# A minibinder against a DUF1828 domain-containing protein

The binder covered a stretch of this DUF1828 domain-containing protein that ran from a patch of aromatic side chains, set among loops and strands, to an exposed strand edge rich in aspartate and glutamate. Most of the contact came from the fourth helix of the 82-residue binder.

Target sequence: MTDEIISITKTKFYDAPDWFEAYKIITNRLNHINDHIIVYIVYSDPDYGWYYLTDDGYTVDEIYMWGIRIDEEFDMILEYVLGDDFEYIDTDGSYEIVSGEIYIDDDFGDELTNFLDTIEAVYKEFLG

Starting binder sequence: ETEADRELRRYIALLAENPDDEEIALAFAEALERTYSRASPEVVEEAADALLDYADRQKDGTLWVDVQMSRKRHRRAVRRRQ

Modelled complex:
């Protein structure tokens, strides 16, 4: 929910054109080393009709940095944890975790909470 | 060269000849979504580059995201085969 936001700051999202509106959210959720989990809102429609959430590839990159191999077993487990609601994509060799399209009239707090719960589940699954 | 590759190459040429034609761009994007799993990686990347350039010039964010998602899903599929 919105209580989970420490700060929200307009940012340039590296993979998107300059005219995209993106926001960096520093959340009160902590990862495996007690760093705040960061997620991004990317508005793809100039009229703010819909947006999506992304971790910018940070989660899987951290798991890799801790020595976990990114192999077929990793992919199967990741797909299981993400379920039907979220997916991962190959962004310049990193696995970026993304939401589907979220419409402006959807409950942002619920969508953010669901995404963060999933990110935490991914950390817990691989790093305990 | 597959039939998917030939179709995408035709759209690449059509959009290059008609760089601001929305009807061509939308048909091209639909064709990419339909065919990317059967097209070669080189052709998918070329098609995506053309459509992303168009979407950027027109500031069409929905098209941009749709094309990027298709390309990145294709890259994931290619990577998993390796």
């Amino acid at each position: 929910m919105t209580d989970e936001i420490i700060s929200i700051t307009k940012t340039k999202f590296y993979d998107a054109p300059d005219w995209f509106e993106a926001y960096k959210i520093i959340t009160n959720r902590l990862n495996h080393i007690n760093d705040h989990i960061i997620v991004y809102i990317v508005y793809s429609d100039p009229d703010y009709g819909w947006y999506y959430l992304t971790d910018d590839g940070y989660t899987v990159d951290e798991i890799y940095m801790w020595g976990i191999r990114i192999d077929e077993e990793f992919d199967m487990i990741l797909e299981y944890v993400l379920g039907d609601d979220f997916e991962y994509i190959d962004t310049d060799g990193s696995y970026e975790i993304v939401s589907g399209e979220i419409y402006i009239d959807d409950d942002f707090g619920d969508e953010l909470t669901n995404f963060l719960d999933t990110i935490e589940a991914v950390y817990k699954e691989f790093l305990g | 060269e597959t039939e998917a590759d030939r179709e995408l190459r035709r759209y690449i040429a059509l959009l290059a000849e008609n760089p601001d034609d929305e009807e061509i761009a939308l048909a091209f994007a639909e064709a990419l979504e339909r065919t990317y799993s059967r097209a070669s990686p080189e052709v998918v990347e070329e098609a995506a580059d053309a459509l992303l350039d168009y979407a950027d010039r027109q500031k069409d964010g929905t098209l941009w995201v749709d094309v990027q998602m298709s390309r990145k899903r294709h890259r994931r599929a290619v990577r998993r085969r390796q």

Nothing was measured, and all structures and outcomes here are computed predictions. Each step made one edit to the best design so far, called the parent.

## The strand edge at target Glu87 and Tyr88

The first step changed binder Arg76 to Glu, and predicted binding fell sharply. The arginine had formed a salt bridge with target Glu87, hydrogen-bonded to the backbone of Tyr88 and lain against that residue. The variant could not be placed reliably, plausibly because it set a negative charge against an acidic surface.

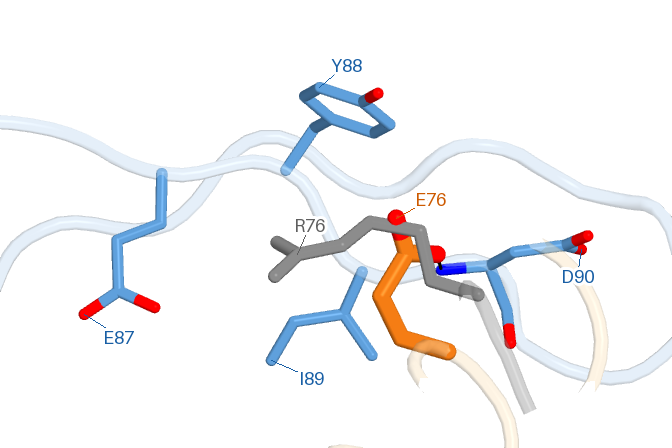
Binder Arg76 to Glu near target Glu87 and Tyr88, with the old side chain gray, the new one orange and target residues blue, as in all close-ups. Throughout, dashed lines are the polar contacts of just the one model drawn; some don't hold up in repeat predictions, and the text doesn't count them.

Changing Arg76 to Tyr also made for a far worse predicted binder, with no dependable binding mode. Tyrosine can pack and donate a hydrogen bond, but cannot pair charges with target Glu87.

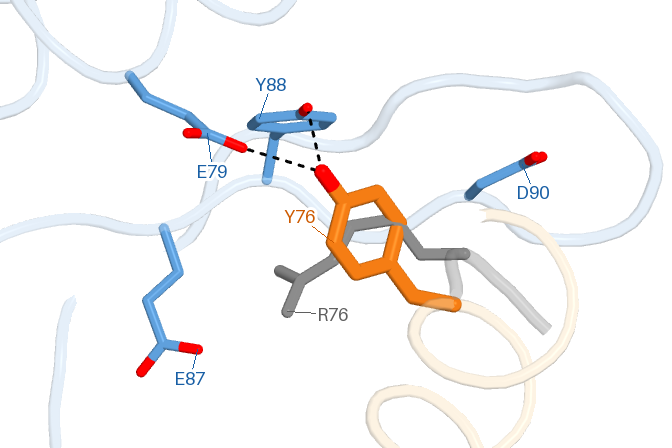
Binder Arg76 to Tyr, with target Glu79, Glu87, Tyr88 and Asp90.

The outcome of Arg76 to Ile was a large loss in modelled engagement, and its placement was uncertain too. Isoleucine offers neither charge nor a side-chain hydrogen bond, which suggested that hydrophobic contact alone was insufficient.

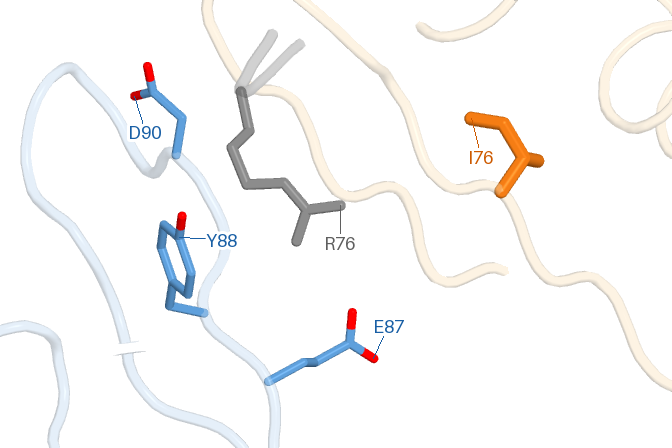
Binder Arg76 to Ile, laid onto the parent's pose, with target Glu87, Tyr88 and Asp90.

## The loop around target Pro17

Binder Trp64 to Tyr was probably a neutral edit. Tryptophan had rested against target Asp15, Ala16, Pro17 and Phe20, whereas tyrosine kept only Pro17 and Phe20. The smaller ring apparently covered what mattered, but with no gain, Trp64 stayed.

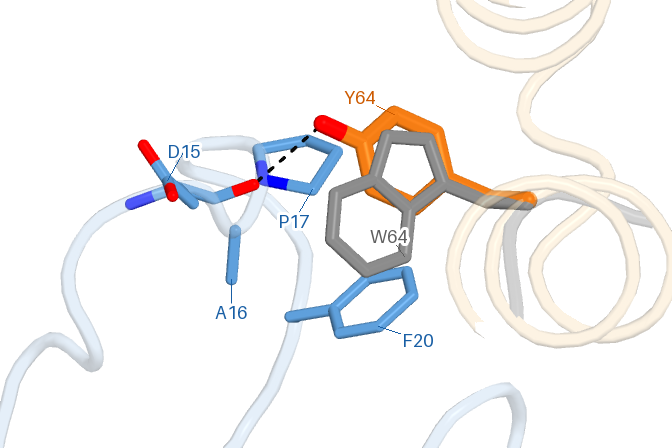
Binder Trp64 to Tyr, with target Asp15, Ala16, Pro17 and Phe20.

## The acidic surface around target Asp90

With binder Lys72 changed to Tyr, predicted binding dropped steeply. Lysine had stretched across target Ile89, Asp90 and Thr91, hydrogen-bonding to Thr91 and forming salt bridges with Asp15 and Glu96. No trustworthy complex emerged for tyrosine, which lacks the charged tip those acids presumably favored.

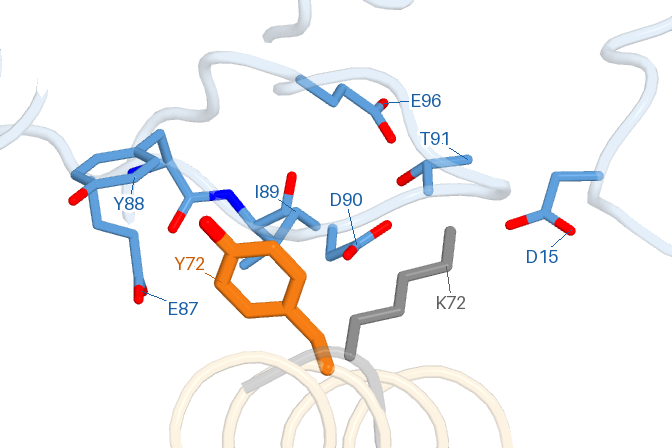
Binder Lys72 to Tyr, laid onto the parent's pose, with target Asp15, Ile89, Asp90, Thr91 and Glu96.

Binder Arg79 to Tyr gave a much poorer predicted binder. Arginine had paired with target Asp90, hydrogen-bonded to the Gly93 backbone and leaned on Tyr95. The variant's position was unresolved; a ring might have suited Tyr95, but could not replace the salt bridge.

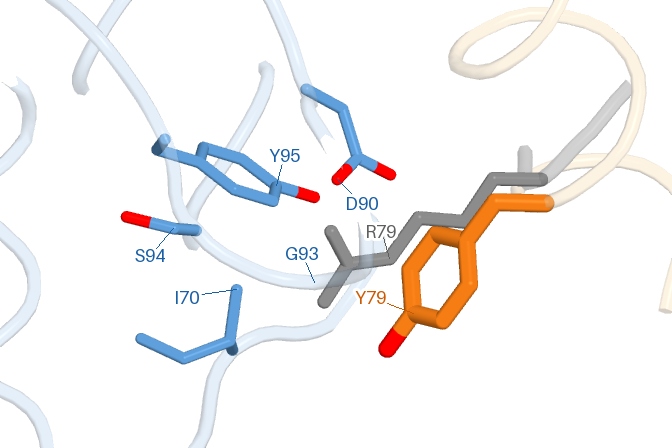
Binder Arg79 to Tyr, with target Asp90, Gly93 and Tyr95.

Binder Arg73 to His brought a large loss in computed engagement, again without a reliable placement. The arginine's contact had been a salt bridge to target Glu87, which histidine, shorter and mostly neutral, was unlikely to sustain.

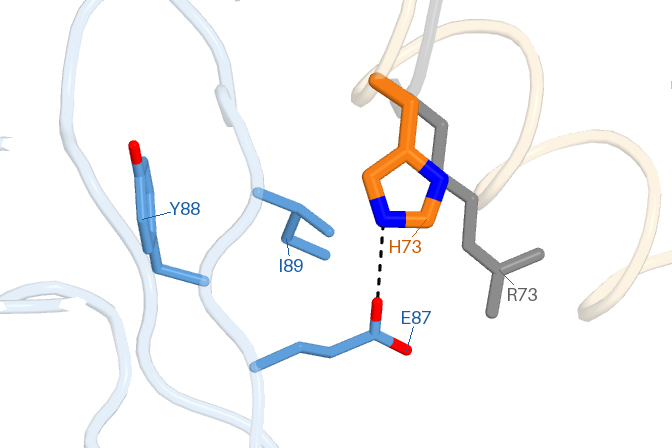
Binder Arg73 to His, with target Glu87, Tyr88 and Ile89.

## The backbone near target Phe20 and Tyr43

Binder Gly61 to Gln probably made a better binder. Glycine had offered a backbone hydrogen bond to target Ser44. Glutamine instead lay against Phe20 and hydrogen-bonded to the backbones of Glu21 and Tyr43, seemingly tying two target segments together.

Next door, binder Thr62 left target Trp50, gaining hydrogen bonds to Asp45 and contact with Tyr48, while binder Lys72 lost its salt bridge to Asp15. The benefit may have come partly from this resettling. The Gln61 design became the parent.

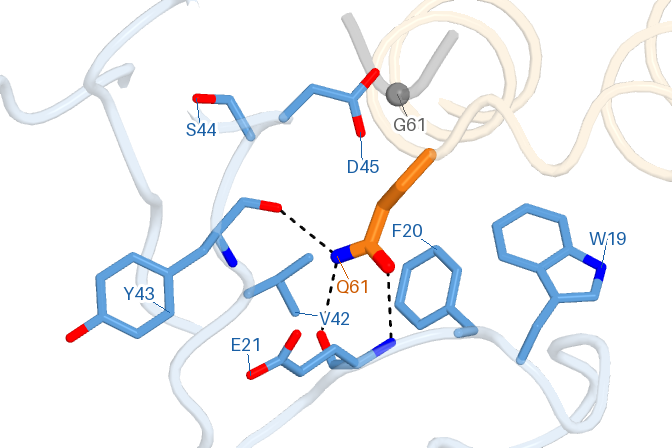
Binder Gly61 to Gln, with target Phe20, Glu21, Tyr43 and Ser44.

## Target Tyr88 and the neighboring acids

On that parent, binder Arg76 to Lys moved predicted binding downward. Lysine kept the backbone hydrogen bond and packing at target Tyr88 and added contact with Ile89, but the Glu87 salt bridge disappeared, alongside smaller shifts elsewhere. Taken with the other edits here, this suggested that positive charge helped, and that arginine's longer, broader tip served Glu87 and Tyr88 together.

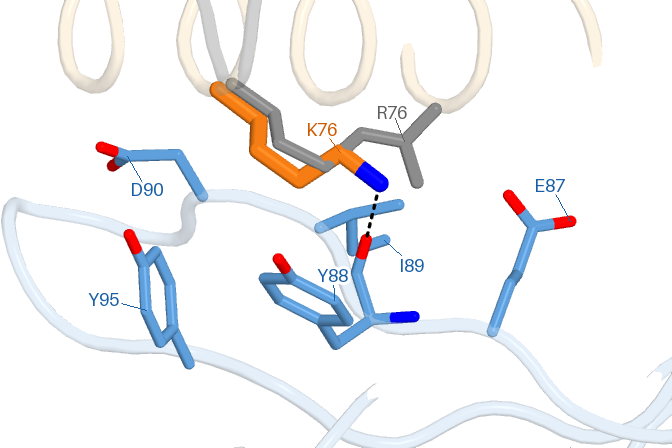
Binder Arg76 to Lys, with target Glu87, Tyr88 and Ile89.

Binder Arg80 to Glu made for a worse binder in the model. A salt bridge to target Glu79 gave way to like charges close to Asp75 and Glu79. A new hydrogen bond to Tyr88 apparently did not compensate.

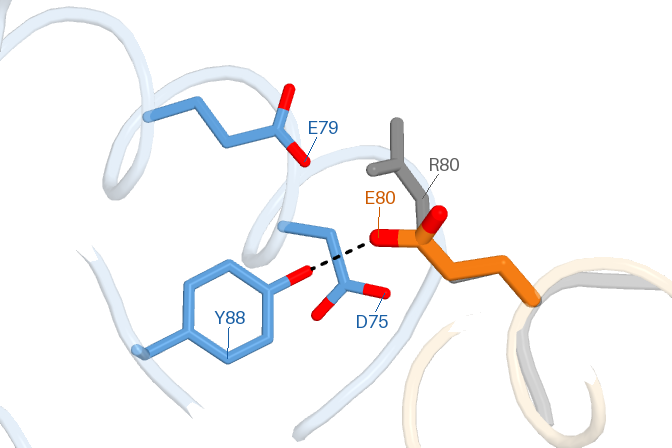
Binder Arg80 to Glu, with target Asp75, Glu79 and Tyr88.

## The aromatic patch around target Phe20

The predicted result of binder Gln61 to Asn was a large loss of engagement. Asparagine touched target Trp19, Phe20 and Ser44 and kept the Tyr43 backbone hydrogen bond, but bonded to the Ser44 backbone in place of Glu21. Binder Thr62 also lost contacts with Asp45 and Tyr48. Being one methylene shorter, the amide probably could not span the same gap.

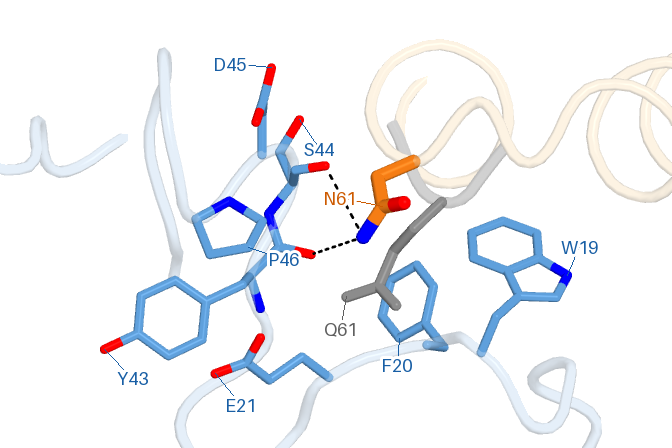
Binder Gln61 to Asn, with target Trp19, Phe20, Glu21, Tyr43 and Ser44.

Binder Val65 to Met probably gave a far worse binder. Valine had sat against target Phe20 and Tyr52; methionine kept both and reached Val42. Binder Trp64 and Lys72 picked up target Tyr14, while Thr62 lost Tyr48. These contacts did not explain so large a drop, although a long, flexible side chain may have fitted awkwardly.

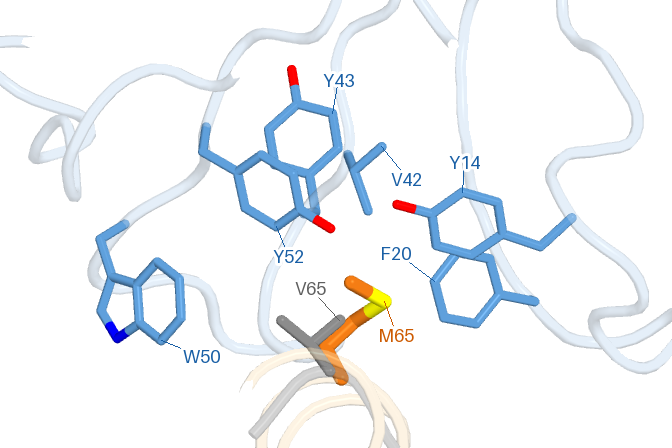
Binder Val65 to Met, with target Phe20, Val42 and Tyr52.

With Val65 changed to Ile, predicted binding rose. Isoleucine retained target Phe20 and Tyr52 and added Val42 and Trp50, while binder Trp64 gained contact with Trp19. Since methionine had also reached Val42, shape seemed the likelier explanation: isoleucine filled more space while keeping valine's compact branching. This design, carrying Gln61 and Ile65, became the parent.

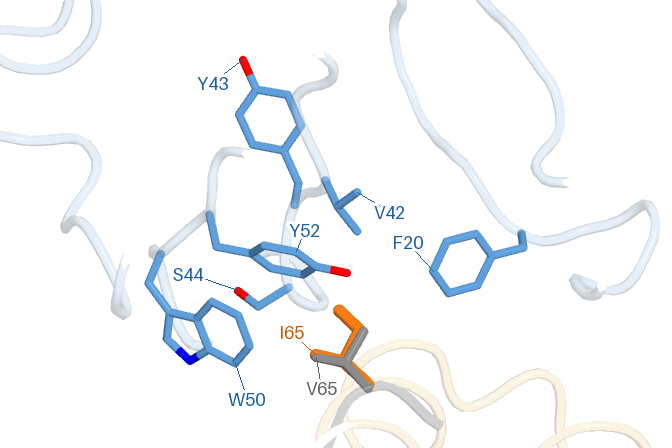
Binder Val65 to Ile, with target Phe20, Val42, Trp50 and Tyr52.

## Target Asp90 to Glu96

Binder Arg75 to Glu made a far weaker predicted binder, with no credible docked position. Arginine had lain against target Asp90 and formed a salt bridge with Asp92, so glutamate would likely have been repelled by both.

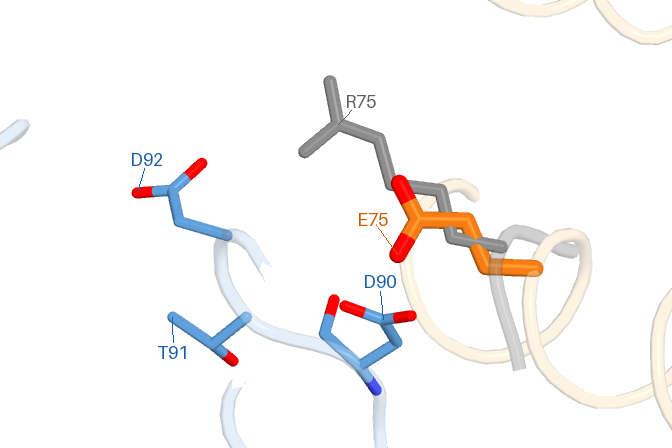
Binder Arg75 to Glu, laid onto the parent's pose, with target Asp90, Thr91 and Asp92.

Binder Lys72 to Met caused a large loss in modelled engagement. Methionine preserved the packing along target Ile89, Asp90 and Thr91, but lost the Glu96 salt bridge and the hydrogen bonds to Asp90 and Thr91. Binder Arg79 also shifted away from Gly93. Together with the tyrosine result, this pointed to lysine's charged amino group as the feature that mattered.

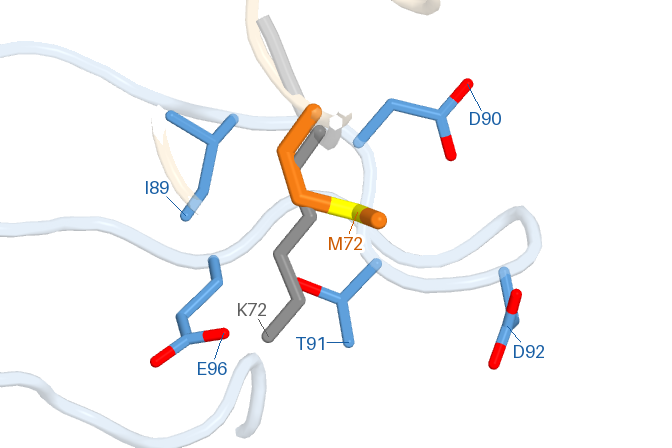
Binder Lys72 to Met, with target Ile89, Asp90, Thr91 and Glu96.

## The rim from target Trp19 to Glu101

Binder Gln61 to Arg was probably a change for the worse. Arginine formed a salt bridge with target Glu21 and touched Trp19, Phe20, Ser44 and Asp45, but exchanged glutamine's hydrogen bonds to the Glu21 and Tyr43 backbones for bonds at Ser44 and Asp45. Binder Asp56, Trp64 and Ile65 lost contact with Pro17, Trp19 and Val42, respectively. The longer side chain seemed to gain its charge pair at its neighbors' expense.

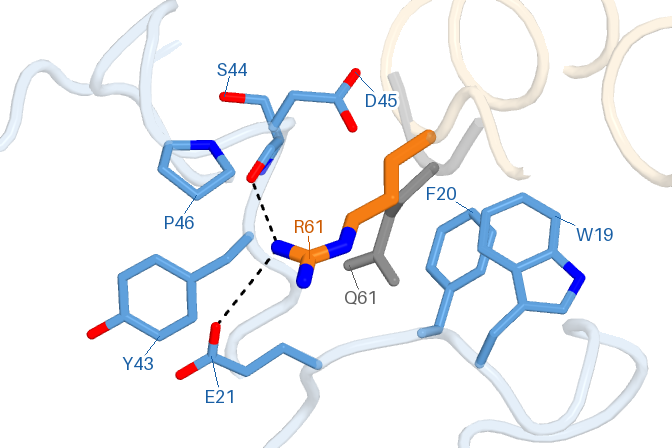
Binder Gln61 to Arg, with target Trp19, Phe20, Glu21, Ser44 and Asp45.

After binder Lys59 to Ile, predicted binding moved neither up nor down. Both side chains rested on target Trp19, suggesting that this loop position supplied nonpolar contact and did not need its charge. Lys59 was kept.

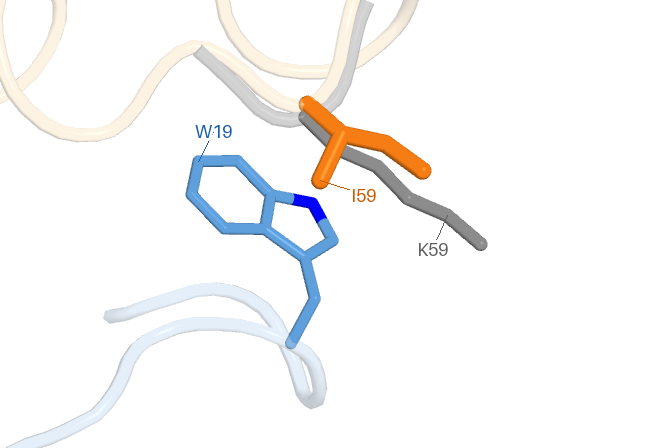
Binder Lys59 to Ile, with target Trp19.

Binder Asp66 to Asn left predicted binding essentially unchanged. Aspartate had sat near the like charge of target Glu101, while asparagine only grazed Trp50 and Glu101. Any repulsion was evidently mild, and Asp66 remained.

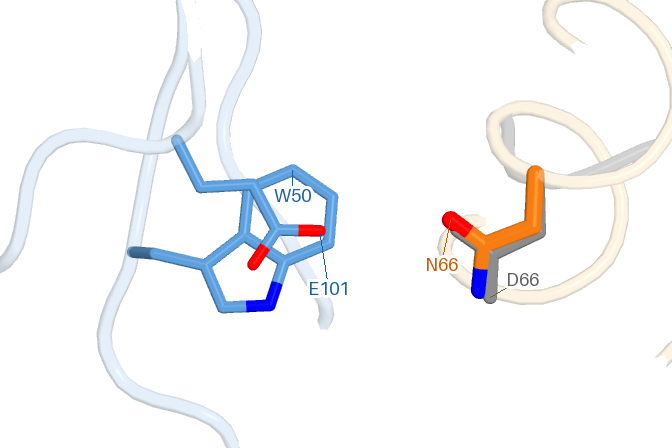
Binder Asp66 to Asn, with target Trp50 and Glu101.

The outcome of binder Gln61 to Phe was a large predicted loss, with no reliable arrangement of the complex. A ring might have suited target Phe20, but it could not make glutamine's hydrogen bonds to the Glu21 and Tyr43 backbones, and may have been too bulky.

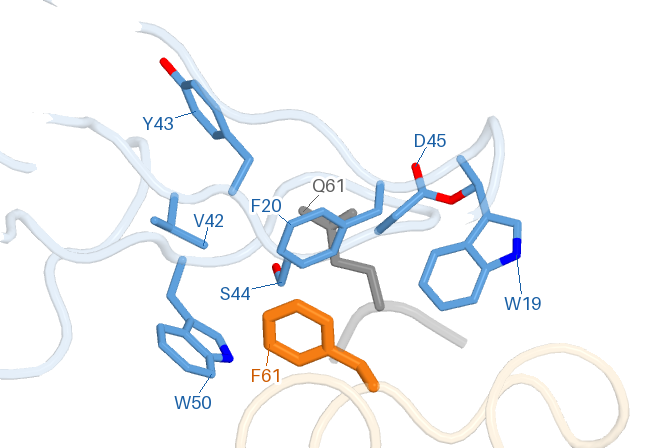
Binder Gln61 to Phe, with target Trp19, Phe20, Tyr43 and Ser44.

## The whole interface

The best design carried Gly61 to Gln and Val65 to Ile. It was predicted to bind far better than the starting design, and its interface was modelled with confidence.

Final binder sequence: ETEADRELRRYIALLAENPDDEEIALAFAEALERTYSRASPEVVEEAADALLDYADRQKDQTLWIDVQMSRKRHRRAVRRRQ

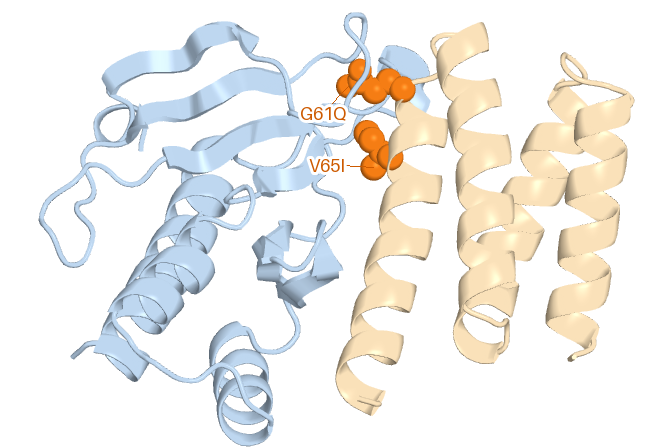
The final complex, with the target pale blue, the binder pale orange and the side chains that differ from the start as orange spheres.

Along the acidic surface, the predictions favored long, positively charged binder side chains: Lys72 for target Glu96, Arg73 and Arg76 for Glu87, Arg75 for Asp92, Arg79 for Asp90 and Arg80 for Glu79. Every neutral or acidic replacement tried there fared worse, and even lysine fell short at position 76.

At the aromatic patch, the predictions favored a close fit. Binder position 61 did best with glutamine, which reached the target's Glu21 and Tyr43 backbones; asparagine, arginine and phenylalanine are the ones to avoid. Position 65 preferred branched isoleucine among target Phe20, Val42, Trp50 and Tyr52, and tolerated methionine poorly. There was more latitude nearby, where tryptophan or tyrosine at 64, lysine or isoleucine at 59, and aspartate or asparagine at 66 were predicted to serve about equally well.